The target, a bacterial ABM domain-containing protein: MSAAFPGQDRAKHMGELKRGDERWEVYIEMQPDAEGSGAAMPGAPTGRGGPVRGRLHFVSGERHRTTSWIFLEWSEREIQDRFGEFSAVELWHFVEALDG

The starting design, a 94-residue minibinder: SERERYERAREIYEEAVEILREAGLPEEDIDRILDAVVEEGDLFDALRILREDGGSQAQLRAFMRLFSPEIREGREEFRRLLREVRDEFREARR

Structure prediction before any mutation:
Amino acid sequence: MSAAFPGQDRAKHMGELKRGDERWEVYIEMQPDAEGSGAAMPGAPTGRGGPVRGRLHFVSGERHRTTSWIFLEWSEREIQDRFGEFSAVELWHFVEALDG
Amino acid sequence: SERERYERAREIYEEAVEILREAGLPEEDIDRILDAVVEEGDLFDALRILREDGGSQAQLRAFMRLFSPEIREGREEFRRLLREVRDEFREARR
């Protein structure tokens, strides 16, 4: 299997953006935030450890655009909830603002 | 015209500052966020900083909307105008 981008095996496919002939697949890459954030944050939940960071990947054919780590929550579910608050128009703004 | 583009850049910059001030961010954090946009062209690093500084999802969405595709046409030129507006804004802030 070929990956469309490094880390795709750690990313969840969230859907696609389509307008006219333009189509972008949307993924959220999530991982534990290793840089000290969890240790310093008050109210950290017990159990699994520190917070989770996330970033978006947009893929169209051979084109790949990636945000910085704009999500920081205590669980992957919370990141998915935050992603769900974006409208399609707002996701198009992400695509249009990125290089690639 | 270039004058019209400059005036739009000014309007957008001032509105961005207002959004960030209404979010309660200190001026130094506002400066960091706006520098990421106008110097690096990195909207997403600006959004990351806003999120790390405690900005809400609603504030993040409002800030993002200001940099709509219509404003991003001529992208490098627009950032240059934003840098000029930023410099005028900061000099006037005395």

The site combined a loop and strand of the target, from Thr67 to Glu73, with a largely helical surface from Arg82 to Leu98. There the target's Phe86 and Phe94 offered nonpolar packing beside the acidic Glu90 and Glu96. The binder faced the site with helices 3 and 4 and the following loop. All structures and binding outcomes here were computed, with no measured affinities behind them. Each round was compared with the reference, the best design up to that point.

Round 1 made the swap Phe44Thr in helix 3, where the phenylalanine lay against the target's Thr67, Ile70, Phe94, Ala97 and Leu98, and its backbone hydrogen-bonded to target Ser68. The variant was predicted to bind more weakly and was dropped. No reliable bound structure emerged, leaving the cause open.

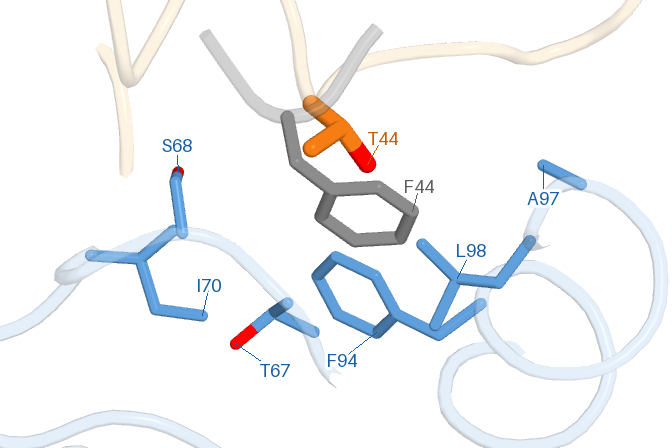
Phe44Thr, with the old side chain gray, the new one orange, and target Thr67, Ser68, Ile70, Phe94, Ala97 and Leu98 blue. The close-ups each come from a single predicted structure, whose polar contacts are dashed; the text goes by what most predictions agree on, which may be fewer bonds.

In round 2, Asp53Arg reversed the charge of a helix 3 residue with no lasting target contact. It was predicted to stabilize the complex and entered the reference. The arginine only grazed target Ala40, while binder Arg61 gained a hydrogen bond to the backbone of target Glu85. A less negative binder may suit this acidic site, though so light a contact explains little.

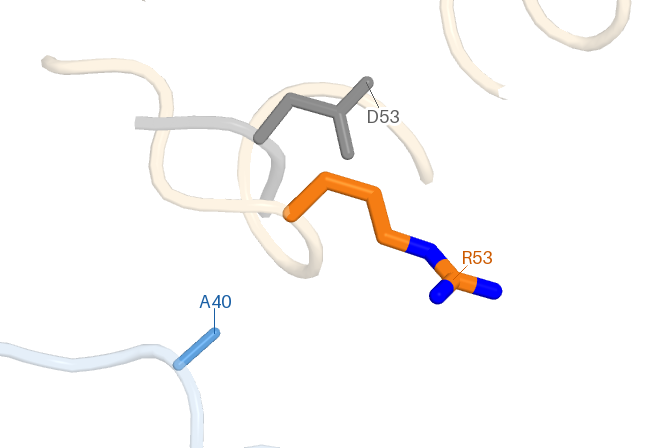
Asp53Arg beside target Ala40.

Round 3 tried Phe44Gln, putting a flexible amide in place of the ring that now touched target Thr67, Phe94, Ala97 and Leu98. Predicted binding was far weaker, and the reference stood. The binder could not be placed with confidence; perhaps a long polar side chain found no partner in this mostly nonpolar spot.

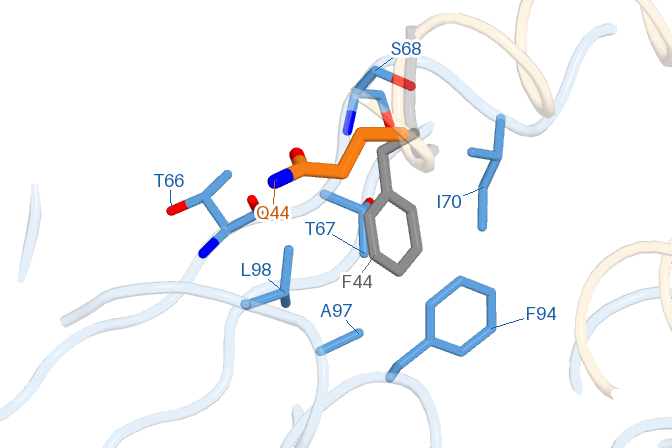
Phe44Gln among target residues including Thr67, Ile70, Phe94 and Leu98.

Round 4, Arg51Ala, shortened a helix 3 arginine that formed a salt bridge with target Glu73 and a hydrogen bond to the backbone of target Leu72. The swap was predicted to destabilize the complex greatly and was discarded. No dependable pose resulted, plausibly because a methyl group can make neither interaction.

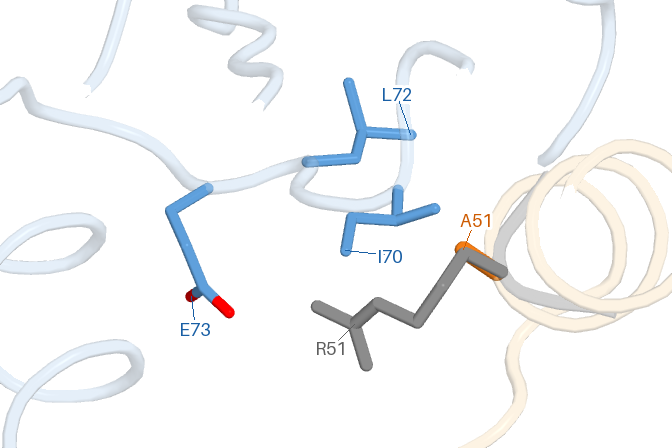
Arg51Ala with target Ile70, Leu72 and Glu73.

Arg51Phe, in round 5, put an aromatic ring at the same position facing target Leu72 and Glu73. This variant was also predicted to bind much more weakly, so arginine stayed. Its contacts were uncertain, but bulk apparently could not substitute for charge and hydrogen bonding.

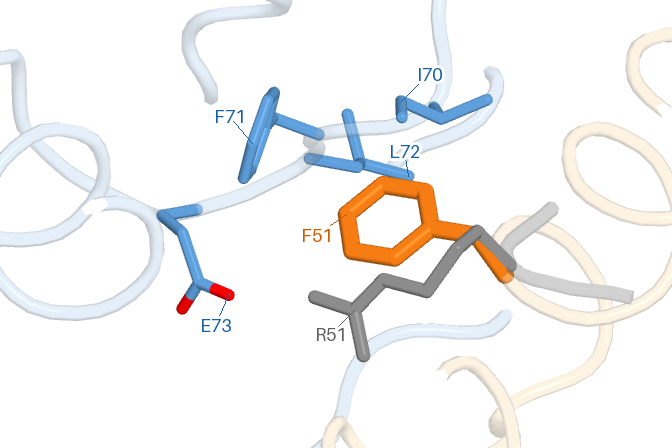
Arg51Phe laid onto the reference pose, near target Ile70, Phe71, Leu72 and Glu73.

Round 6 applied Phe44Thr to the reference carrying Arg53, removing the ring that rested on target Thr67, Phe94, Ala97 and Leu98. This time the design was predicted to bind far more tightly, and it became the reference. Threonine touched target Thr67 and Phe94 and hydrogen-bonded to the backbone of target Ser68. Binder Leu47 now reached target Phe94, and binder Met64 regained a starting contact with target Phe86. A compact side chain may have let both helices settle closer. Only Asp53Arg separated this design from that of round 1, so the effect seemed to depend on background, although the contacts did not show why.

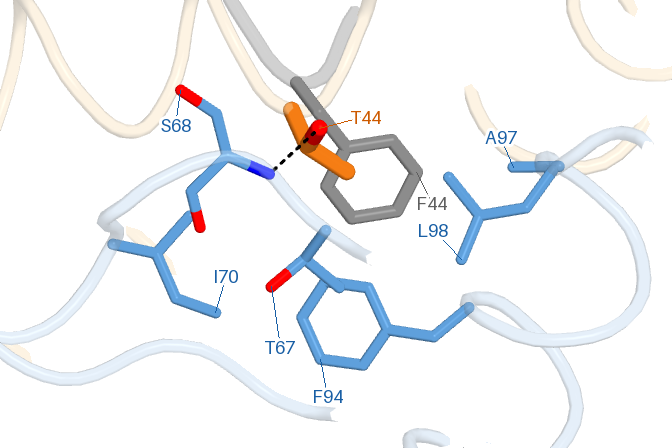
Phe44Thr with target Thr67, Ser68, Ile70, Phe94, Ala97 and Leu98.

Round 7 moved to the loop after helix 4 with Arg72Ser, where the arginine leaned on target Glu96. The complex was predicted to be strongly destabilized, and the swap was left out. No trustworthy arrangement was found. Serine probably lacked the reach, and perhaps the charge, to engage that glutamate.

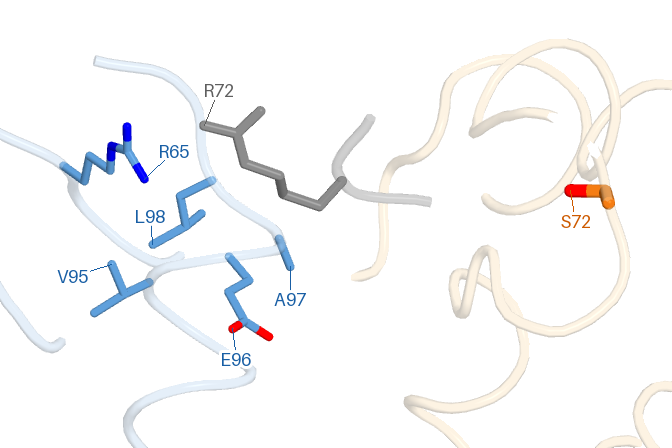
Arg72Ser overlaid on the reference pose, near target residues including Val95, Glu96 and Ala97.

In round 8, Met64His altered a helix 4 residue nestled among target Phe86, Glu90 and Phe94. The variant was predicted to bind far more weakly, and methionine was retained. Although the new contacts could not be established, a rigid, polar imidazole would likely fit between the aromatic rings less well than a pliable nonpolar chain.

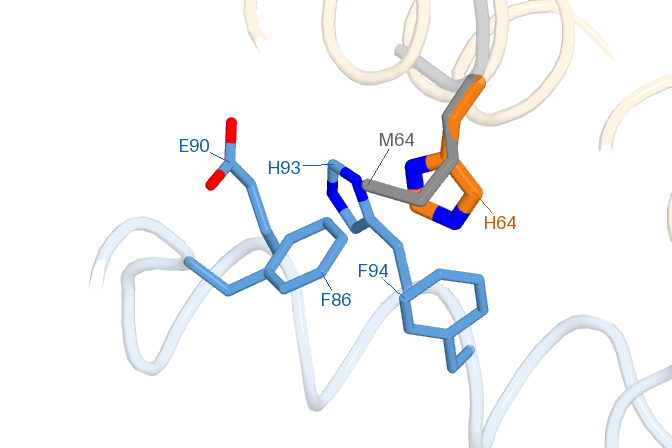
Met64His superimposed on the reference pose, with target Phe86, Glu90, His93 and Phe94.

Round 9 tested Arg61Ala in helix 4. The arginine lay against target Phe86, hydrogen-bonded to the backbone of target Glu85 and formed a salt bridge with target Glu90. A large predicted destabilization ruled the swap out. The binder had no well-defined position, presumably because alanine gave up both the packing and the polar links.

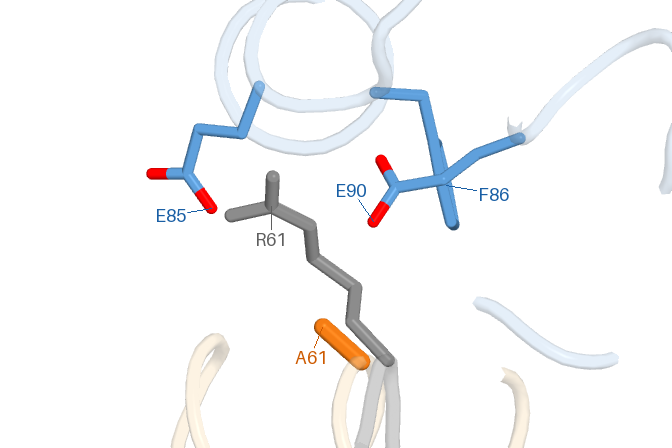
Arg61Ala with target Glu85, Phe86 and Glu90.

Arg61Tyr followed in round 10, offering a ring and a hydroxyl where arginine met target Glu85, Phe86 and Glu90. Binding was predicted to be much weaker, and the reference was unchanged. No convincing complex formed in the model. Tyrosine can pack and donate a hydrogen bond, so the missing charge or different shape was the likely problem.

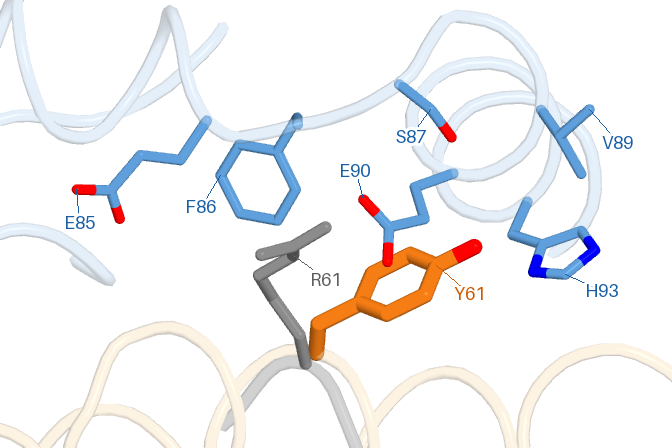
Arg61Tyr laid onto the reference pose, with target residues including Glu85, Phe86, Glu90 and His93.

Round 11, Asp45Glu, lengthened a helix 3 side chain that hydrogen-bonded to target Ser68. The design was predicted to bind more tightly and became the reference. Glutamate kept a hydrogen bond to that serine and added one through its own backbone. With charge unchanged, the extra methylene may have allowed a better fit against the target loop.

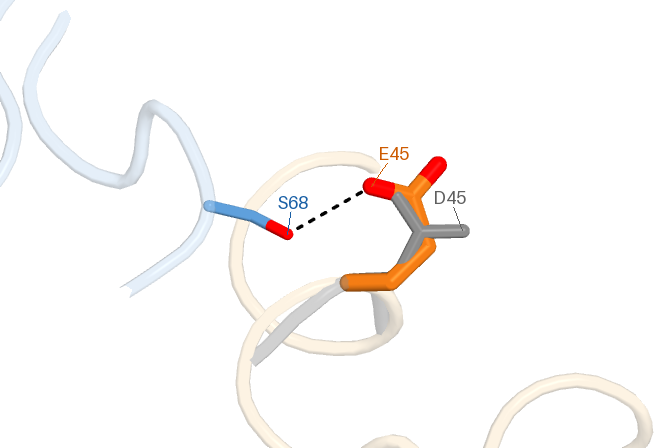
Asp45Glu beside target Ser68.

Round 12 introduced Ile71Tyr at a helix 4 position with no persistent target contact. Predicted binding was about the same, and the swap was not carried forward. Tyrosine likewise found no steady partner, suggesting that the position lay outside the interface.

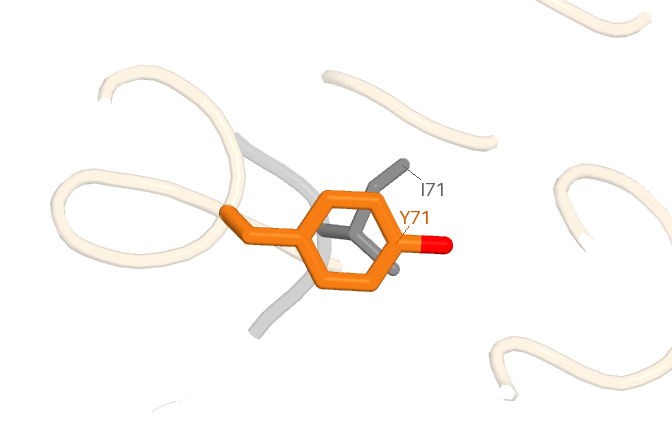
Ile71Tyr, with no target residue close enough to be drawn.

In round 13, Arg65Ala replaced a helix 4 arginine that formed a salt bridge with target Glu90. The predicted stability of the complex was essentially unchanged, and the reference kept arginine. Alanine made no steady contact. The bridge may have been dispensable because binder Arg61 paired with the same glutamate.

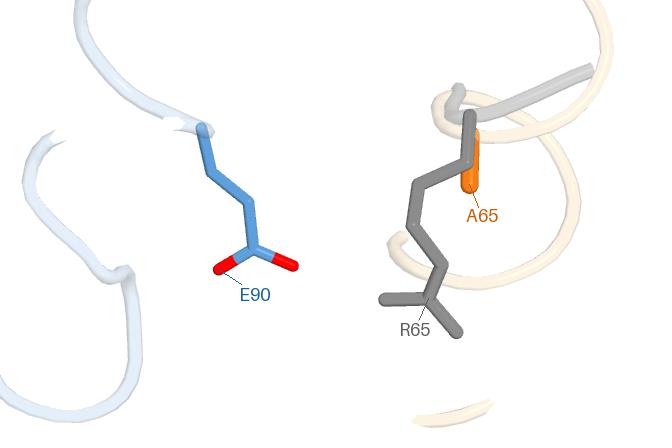
Arg65Ala beside target Glu90.

Gln57Leu, in round 14, changed a helix 4 glutamine that rested against target Arg82 and hydrogen-bonded to its backbone. It was predicted to destabilize the complex severely and was set aside. The pose was unresolved, but leucine's side chain cannot hydrogen-bond, which suggests that the amide helped locate this end of the helix.

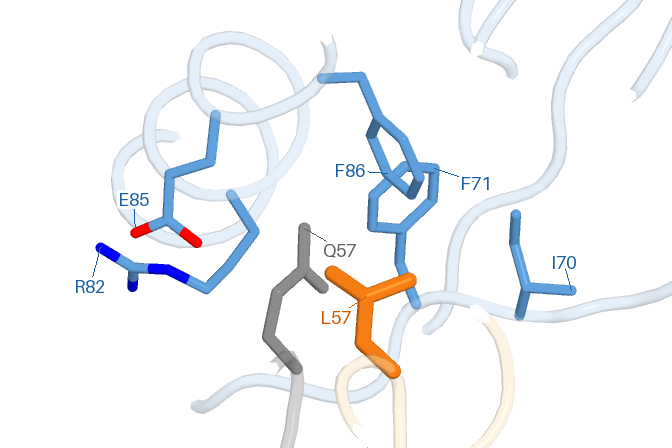
Gln57Leu among target residues including Arg82, Glu85 and Phe86.

Round 15 tried Arg61Asn, placing a short amide where arginine engaged target Glu85, Phe86 and Glu90. The variant was predicted to bind far more weakly and was rejected. It gave no reliable pose. Alongside alanine and tyrosine, this suggested a need for length and positive charge together.

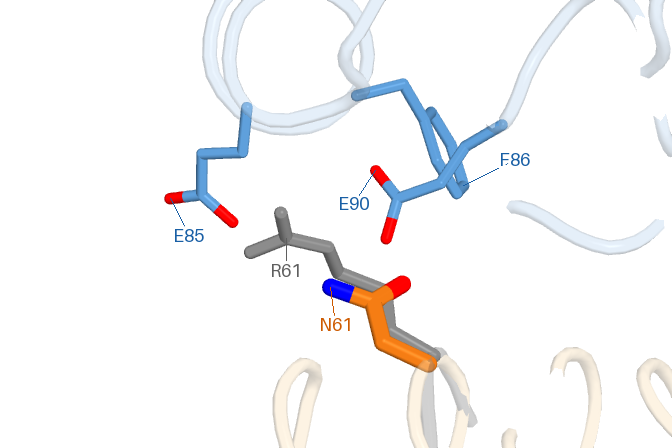
Arg61Asn overlaid on the reference pose, with target Glu85, Phe86 and Glu90.

Round 16 repeated Met64His with Glu45 now in the binder, the methionine still touching target Phe86, Glu90 and Phe94. Much weaker binding was again predicted, and the reference held. Placement was once more uncertain, consistent with histidine suiting this aromatic patch poorly in either background.

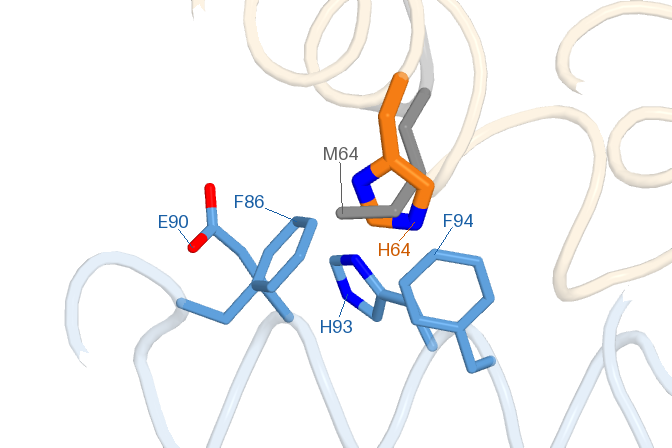
Met64His with target Phe86, Glu90, His93 and Phe94.

In round 17, Leu60Tyr exchanged a helix 4 leucine that sat against target Phe86. The swap was predicted to destabilize the complex sharply, so leucine remained. No new contacts could be assigned; the larger ring may have crowded the interface, or its hydroxyl may have lacked a partner.

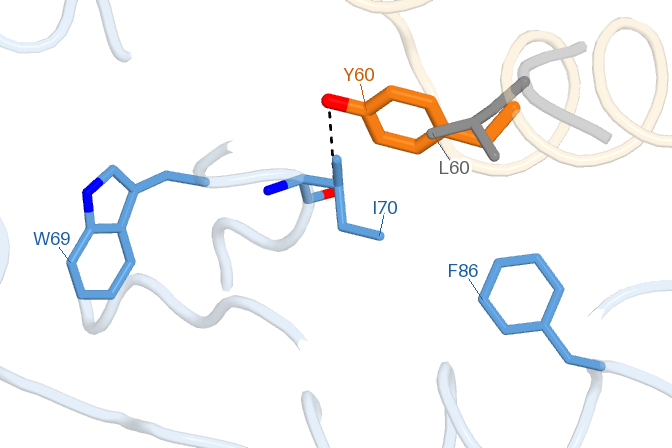
Leu60Tyr with target Trp69, Ile70 and Phe86.

Round 18, Leu60Phe, put a ring without a hydroxyl at the same contact with target Phe86. This design too was predicted to bind far more weakly and was dropped. Its pose was also uncertain, but the two results pointed to ring size or shape as the likelier cause.

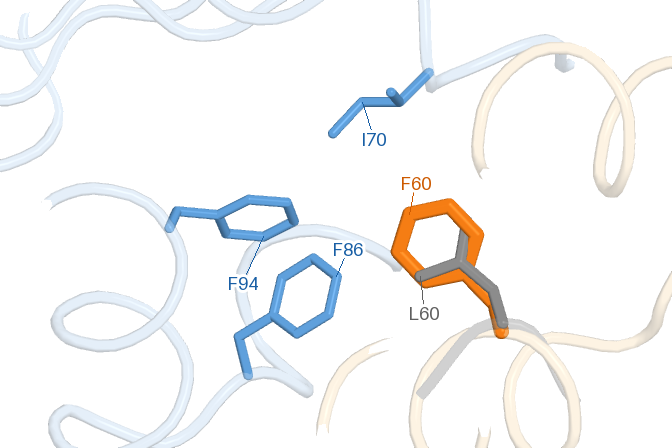
Leu60Phe with target Ile70, Phe86 and Phe94.

The best design overall, predicted to bind far more tightly than the start and with a confidently modelled interface, was Phe44Thr + Asp45Glu + Asp53Arg: SERERYERAREIYEEAVEILREAGLPEEDIDRILDAVVEEGDLTEALRILRERGGSQAQLRAFMRLFSPEIREGREEFRRLLREVRDEFREARR

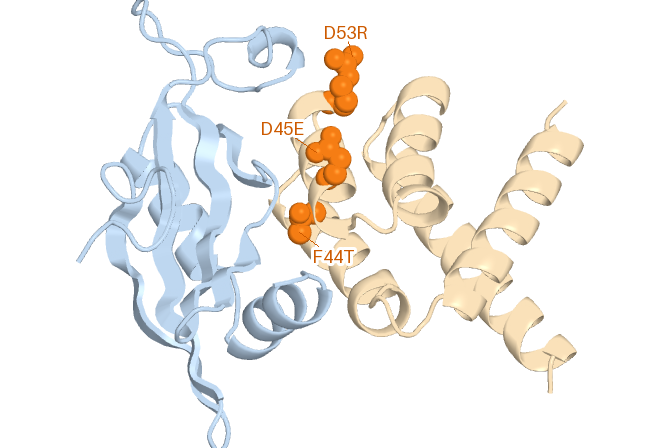
The whole final complex, with the target pale blue, the binder pale orange and the side chains that differ from the start as orange spheres.

The predictions favored a binder that covered the target's Phe86 and Phe94 with aliphatic side chains and surrounded them with well-placed polar groups. On binder helix 4, that meant Leu60 and Met64 for packing, Gln57 for the backbone of target Arg82, and Arg61 spanning target Glu85, Phe86 and Glu90. On helix 3, it meant Thr44 and Glu45 at target Ser68, Leu47 on target Phe94, Arg48 against target Trp69, and Arg51 paired with target Glu73, although positions 47 and 48 were never varied. Thr44 was favored only with Arg53 present, so the two are best kept together. In the binder's loop, the long Arg72 was preferred over serine beside target Glu96.

Binder positions 65 and 71 each tolerated the one swap tried. The predictions argued against aromatic rings at 60, histidine at 64, glutamine at 44, leucine at 57, and trading the arginines at 51, 61 or 72 for neutral side chains.